# Mutations in a minibinder against archaeal histidine–tRNA ligase

The target was histidine–tRNA ligase from Archaea, possibly a single domain of the enzyme.

Target sequence: MSKKFSKEPLRGMKDFYPSDLREYNWVIDTIREVAERYGYEEYKTPQLEHVEIFAAKSSDELVNDQSFIIEKNQGERLILIPELTPSLARMVAKKSQELKKPIRWFSIPTRYRYEIILYQSLLDYRN

Starting binder sequence: MEETLADPLQAIMKALSSMPPKARKLGYEILEAILDRADEIDDEEEKKRIAQLKRELRKERLGQ

Predicted starting complex, target first:
Amino acid sequence: MSKKFSKEPLRGMKDFYPSDLREYNWVIDTIREVAERYGYEEYKTPQLEHVEIFAAKSSDELVNDQSFIIEKNQGERLILIPELTPSLARMVAKKSQELKKPIRWFSIPTRYRYEIILYQSLLDYRN
Amino acid sequence: MEETLADPLQAIMKALSSMPPKARKLGYEILEAILDRADEIDDEEEKKRIAQLKRELRKERLGQ
């Protein structure tokens, strides 16, 4: 007989039906409009990163207990990012010579069940 | 006066406060998640402002 599959999304994931998505987008658009009014610009990270970028910045609990890890052939490990800060730091470090300070960026993550984050870069504001 | 992280967050909270209850609750949930990530702030005065915003959000969720 056929195998019975769960109709629920994976833990930490969420389905958005059209009316739910319209309401979510209205809320998100409001947040974006205000952030932009205060001079913040939206940035976006890739959803996958090398696990090592998180080892220096994130707790072992967040990485090991709360994150989805993808192990590729040859043992390379990727992480579905559990937070934005390590990726943001990588992006800033790559462009550090040409970026105007203070950096005022925000991002609204696609996986909002775990982390819905409006970021401003605090790393450069501290100077 | 200096611009701080609390200023845009307060403005967001105010804009969300005018939404219907379901949308407002979603927005406050989003904003609270953002505030939970503010612990990397070095500025002690700014930390106090963020803590106050967290308390305000908790009141709105529990008492409203």

All structures were predicted, and every binding outcome was computed from their interfaces rather than measured.

## Helix 1 and the far end of helix 2

The first mutant combined L5F, I12K, R37K and E40R, and its predicted affinity decreased sharply. No reliable binding pose emerged. In the starting binder, I12 in helix 1 lay against the target's I31 and V34, whereas L5 had no persistent contact and R37 and E40 only grazed the target. Placing a charged lysine on that nonpolar patch was the likeliest cause, although it was not tested alone.

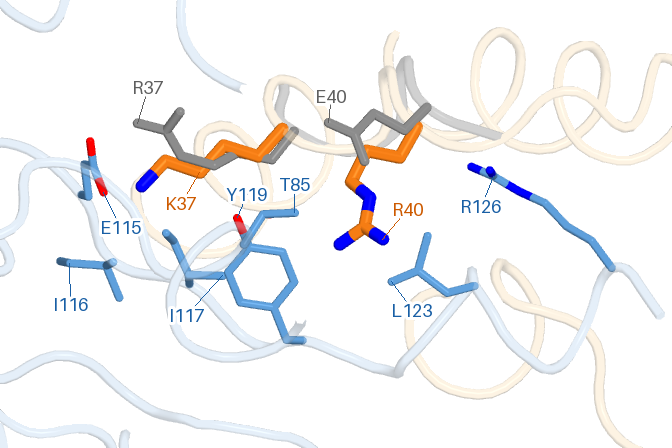
R37K and E40R laid onto the parent's pose near target T85, E115 and I117, with old side chains gray, new ones orange and target residues blue. Here and below, any dashes link polar atoms that lie close in one sampled model; the discussion ignores those that don't recur across predictions.

T4Q, L5A, I12V and L26A together also produced a large decrease in predicted affinity, leaving the binder without a dependable placement. Binder T4 and L5 had made no lasting contacts, but I12 had covered target I31 and V34, and L26 in helix 2 had rested on target Y24. Shortening both side chains at once may have removed too much nonpolar contact.

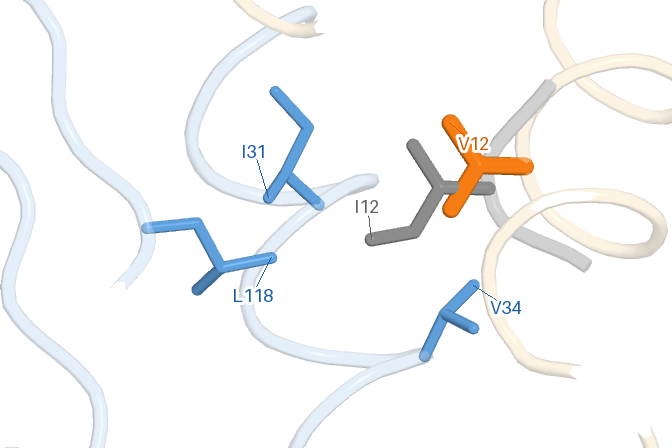
I12V laid onto the parent's pose, with target I31, V34 and L118.

With A38H, predicted affinity was essentially unchanged. Neither alanine nor histidine at this helix 2 position engaged the target consistently. The pose shifted, bringing binder L5 against target Y40 and binder D7 against target Y38, but without a net benefit, and the starting binder remained the parent sequence.

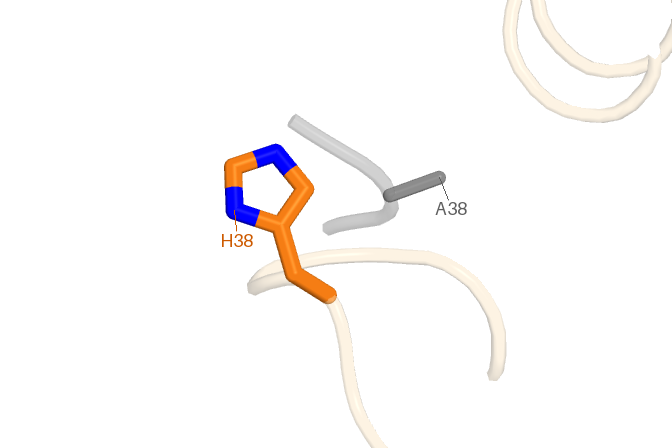
A38H, with no target residue close enough to be drawn.

L5A alone likewise left predicted affinity about the same. The binder moved somewhat, but neither side chain at this helix 1 position held a stable contact. L5A by itself therefore did not account for the large loss in the second mutant.

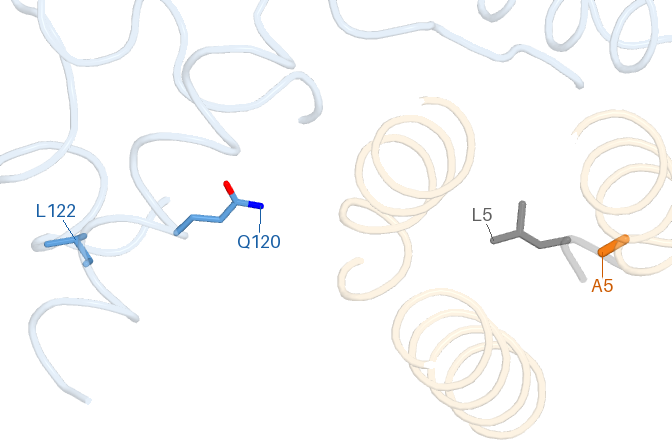
L5A, with target Q120 and L122.

## Helix 2 and the loops

Predicted affinity decreased for the mutant carrying L9D, A15I, A23E and I41M. Binder A23 in helix 2 had sat against target E23 and W26. Its glutamate replacement touched W26 and V27 but placed a negative charge beside the target's E23, a plausible source of repulsion. Binder positions 9 and 41 stayed clear of the target, and position 15 still only brushed target T30 and V34. The shifted pose added a contact between binder I34 and target I108, which was evidently not enough to compensate.

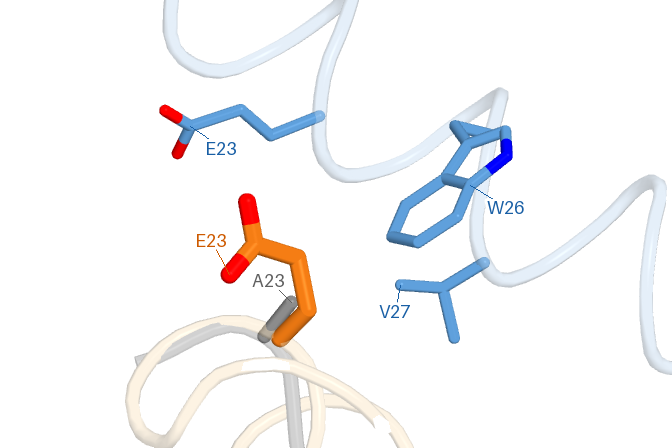
A23E, with target E23, W26 and V27.

E40Y made no appreciable difference to predicted affinity. The glutamate, in the loop after binder helix 2, had scarcely reached target T85, while the larger tyrosine settled against it in an altered pose. The added contact brought no overall gain, and the mutation was not retained.

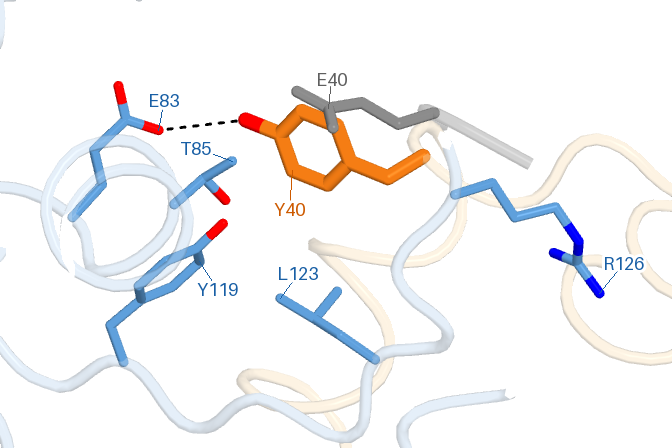
E40Y, with target E83, T85, Y119, L123 and R126.

E3P increased predicted affinity. In the binder's N-terminal loop, E3 had formed a salt bridge with target R104, whereas proline only lightly touched R104 and Y38. The pose shifted, and binder D7 came to lie against target Y38. That contact had also appeared with A38H to no advantage, so the contacts did not fully explain the gain. Proline restricts the backbone and may have steadied the approach to helix 1. This mutant became the parent sequence.

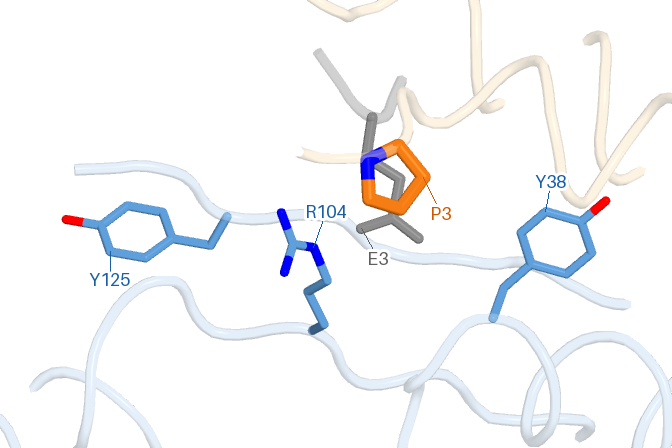
E3P, with target Y38, R104 and Y125.

## The target-facing sides of helices 1 and 2

Combining L5Y, I12V, I30V and R37Q decreased predicted affinity. In the parent sequence, R37 in helix 2 made a salt bridge with target E83 and a hydrogen bond with T85; the uncharged glutamine lost both and leaned on target L84. Binder V12 kept its contacts with target I31 and V34, V30 stayed on I31 but exchanged Y24 for I28, and Y5 remained peripheral. The binder shifted, and its D36 paired with target R111. Losing the arginine's interactions and shortening both isoleucines could each have contributed.

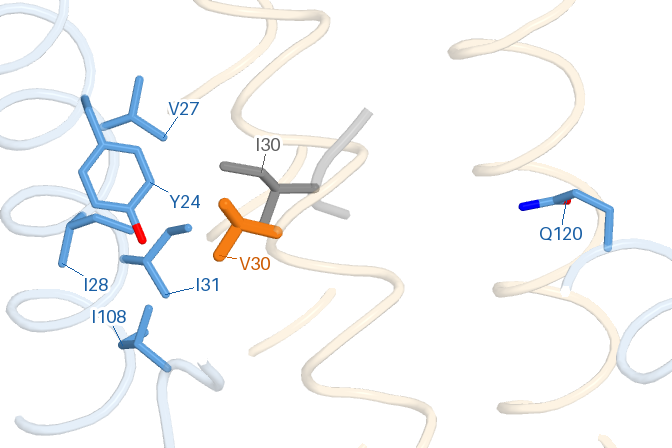
I30V, with target residues including Y24, I28 and I31.

A decrease in predicted affinity also followed L16K, K22S, G27A and I34Q. Binder L16 in helix 1 had lightly touched target V27, and lysine lost that contact. In helix 2, S22 hydrogen-bonded to target E23 where K22 had lain against it, and A27 grazed target V27 as the glycine had. Binder Q34, unlike the isoleucine, reached target L122 and hydrogen-bonded to the backbone of L123, while the changed pose brought binder L26 onto target V27. These gains did not explain the result. Replacing the nonpolar L16 and I34 may have disturbed the packing of the binder's own helices.

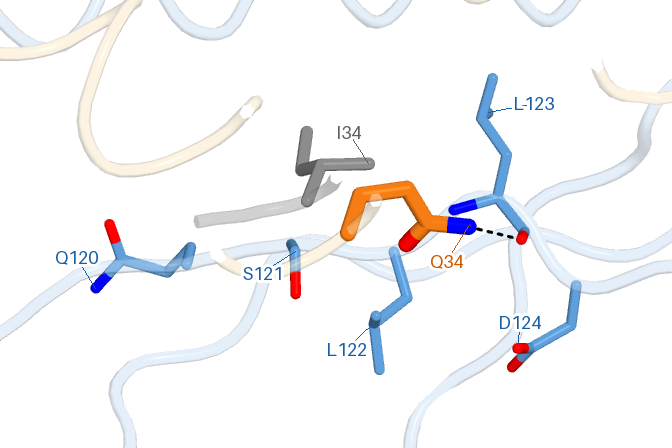
I34Q, with target Q120, S121, L122, L123 and D124.

I12R alone decreased predicted affinity severely, and no trustworthy complex was obtained. The binder's isoleucine had fitted against target I31 and V34, which offer no partner for a long, charged side chain. Together with the earlier loss in the mutant containing I12K, this suggested that position 12 needed to stay hydrophobic.

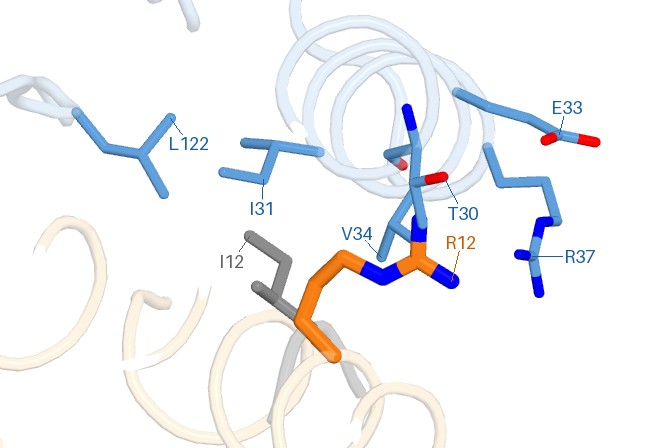
I12R laid onto the parent's pose, with target residues including I31 and V34.

The single mutation L16D caused a similarly steep decrease in predicted affinity, again without a well-defined pose. Binder L16 had made only marginal contact with target V27, too little to explain such a loss. Aspartate is costly to bury and forms helices poorly, so it may have disrupted helix 1 or the nonpolar surroundings of this position. The earlier loss with L16K present was consistent with an intolerance of charge.

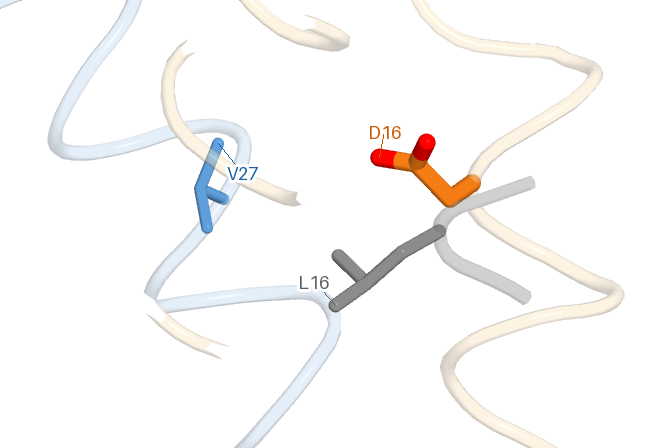
L16D, with target V27.

For L9Q, M19I, A23N and R37F together, predicted affinity decreased greatly and the binder could not be placed with confidence. Binder L9 had been disengaged, but the other positions all contributed to the interface. M19, in the loop between helices 1 and 2, had spread across target W26, V27 and T30, a fit that branched isoleucine might not reproduce. Asparagine put a polar group where binder A23 had met target E23 and W26, and phenylalanine could not make the bonds from binder R37 to target E83 and T85. The individual effects were not separable.

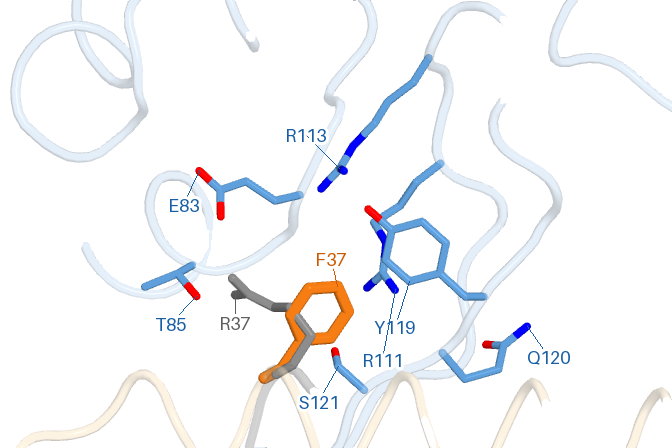
R37F laid onto the parent's pose, with target residues including E83 and T85.

Predicted affinity increased with P8A, A23P, D36N and A38H. Binder A8 kept the proline's contact with target Y38, and P23 kept the alanine's contacts with target E23 and W26. Proline is compact, nonpolar and often well accommodated near the start of a helix, which may have suited position 23 better than glutamate or asparagine. Binder N36 remained off the target, while H38 now rested on target L118. Elsewhere, binder P3 closed onto target Y38 and binder L26 onto target V27. A38H had been neutral alone in the starting binder, and no single mutation could be credited. All four were carried forward in the new parent sequence.

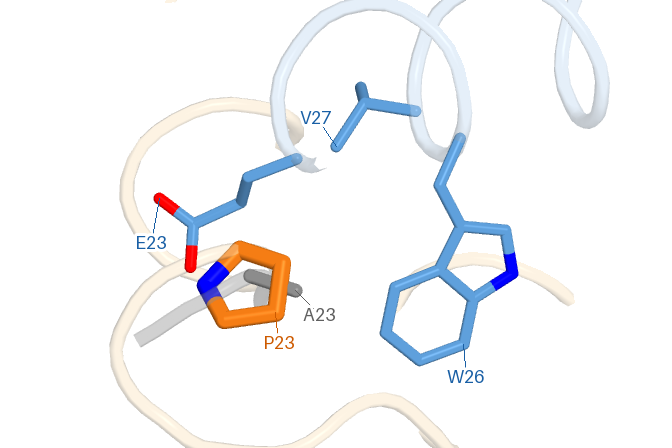
A23P, with target E23, W26 and V27.

## The interface rim and helix 3

K22R had little effect on predicted affinity. Binder K22 had lain along target E23, and arginine preserved that contact while forming salt bridges with target D20 and E23. Binder I34 gained a contact with target L122, but binder L26 lost its contact with V27. These changes may have cancelled, and exposed salt bridges often add little because water competes for the charges. The lysine was kept.

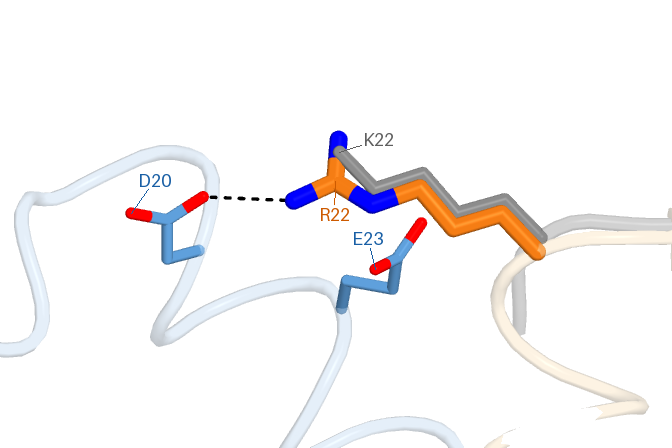
K22R, with target D20 and E23.

Predicted affinity also held steady with R58A. This position lay in binder helix 3, where neither arginine nor alanine made lasting contact with the target, so the parent sequence stood.

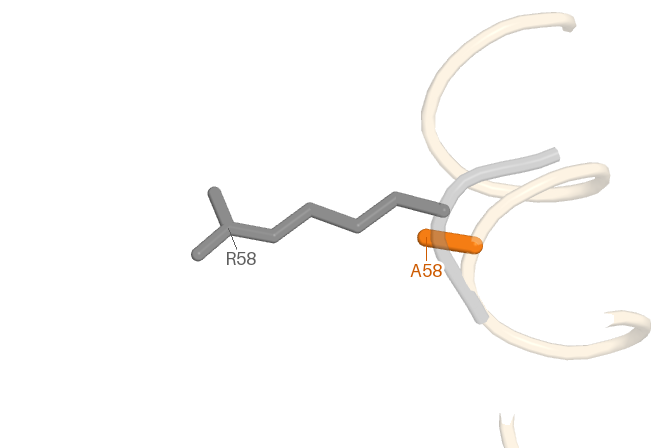
R58A, with no target residue close enough to be drawn.

## The hydrophobic center and its margins

The mutant with T4N, A8L, A15D and L16K showed a large decrease in predicted affinity and yielded no convincing pose. Binder T4 had only skimmed target Y40 and Q120. A8 had sat against target Y38, where leucine may have been too bulky, given that proline and alanine both fitted. Binder A15 and L16 had bordered target T30 and V34, and V27 and I31, respectively. Adjacent charges beside this largely nonpolar surface were probably unfavorable, in keeping with the earlier mutants charged at position 16.

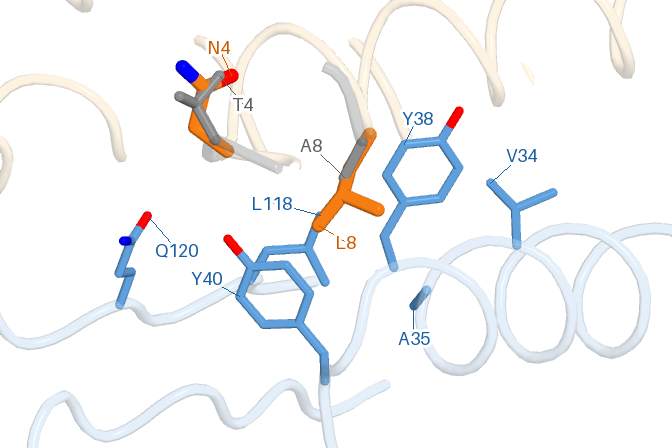
A8L and T4N laid onto the parent's pose, with target residues including Y38, Y40 and Q120.

L9A, L26A, I30V and I34L left predicted affinity roughly where it was. Binder position 9 lost its contact with target L118, and position 26 went from covering target Y24, V27 and Y114 to just grazing V27. Binder V30 kept target I31 but traded Y114 for I28, and position 34 moved from target I116 to L118. As the pose shifted, binder A8 met target Y40 and binder L16 settled on target I31. This repacking may have offset the losses, and it showed that L26A was tolerable in some settings. The mutant was not adopted.

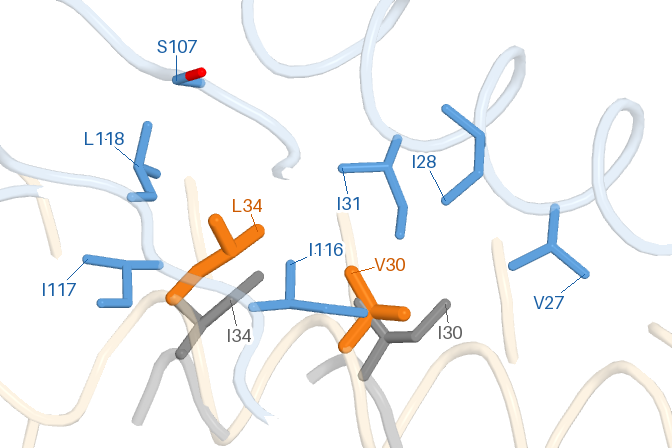
I30V and I34L, with target residues including I28, I31, I116 and L118.

No clear change in predicted affinity accompanied D7E, K22Y, L26M and D43E. Binder E7 touched target Y38 more lightly than the aspartate had, and position 43 lost a faint contact with target Y125. Binder Y22 stayed against target E23 and added a hydrogen bond to D20, while M26 retained target Y24 and V27 and exchanged Y114 for E23. The small gains and losses apparently balanced, and the parent sequence was kept.

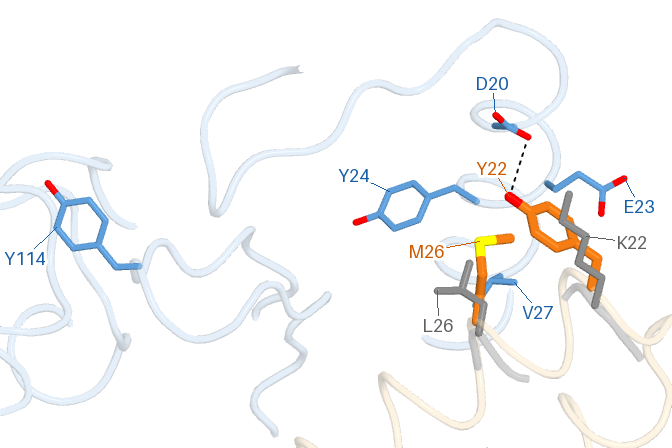
L26M and K22Y, with target D20, E23, Y24, V27 and Y114.

## The final interface

The best design carried E3P, P8A, A23P, D36N and A38H. Its predicted affinity was greatly increased over that of the starting binder, and its interface was modelled with confidence.

Final binder sequence: MEPTLADALQAIMKALSSMPPKPRKLGYEILEAILNRHDEIDDEEEKKRIAQLKRELRKERLGQ

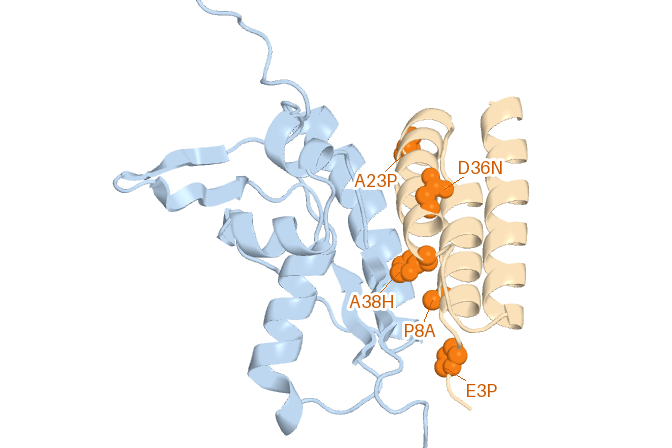
The final complex, with the target pale blue, the binder pale orange and side chains that differ from the start as orange spheres.

The predictions favored a mainly nonpolar binder face along the target helix running from E23 to Y38. Binder I12 on target I31 and V34 was the best-supported anchor, and hydrophobic L16 mattered despite its slight direct contact. Binder M19 and P20 covered target W26, while L26 and I30 lay across Y24, V27, I31 and Y114; these last two binder positions accepted some other nonpolar side chains. Compact residues were favored at binder position 8, against target Y38, and at position 23, against target E23 and W26.

At the margins, the predictions favored proline at binder position 3, whose backbone hydrogen-bonded to target R104 while binder E2 supplied a salt bridge. Binder L5, L9 and H38 gathered around target L118, and I34 met I116. Binder R37 hydrogen-bonded to target T85 and lay against I117, and every mutant that replaced it lost predicted affinity, though always alongside other mutations.

The clearest thing to avoid was charge at binder positions 12 and 16. Less certainly, the predictions disfavored bulk at position 8, aspartate at 15, and acidic or polar residues at 23. Extra salt bridges or hydrogen bonds from position 22, and an aromatic residue at 40, brought no predicted advantage.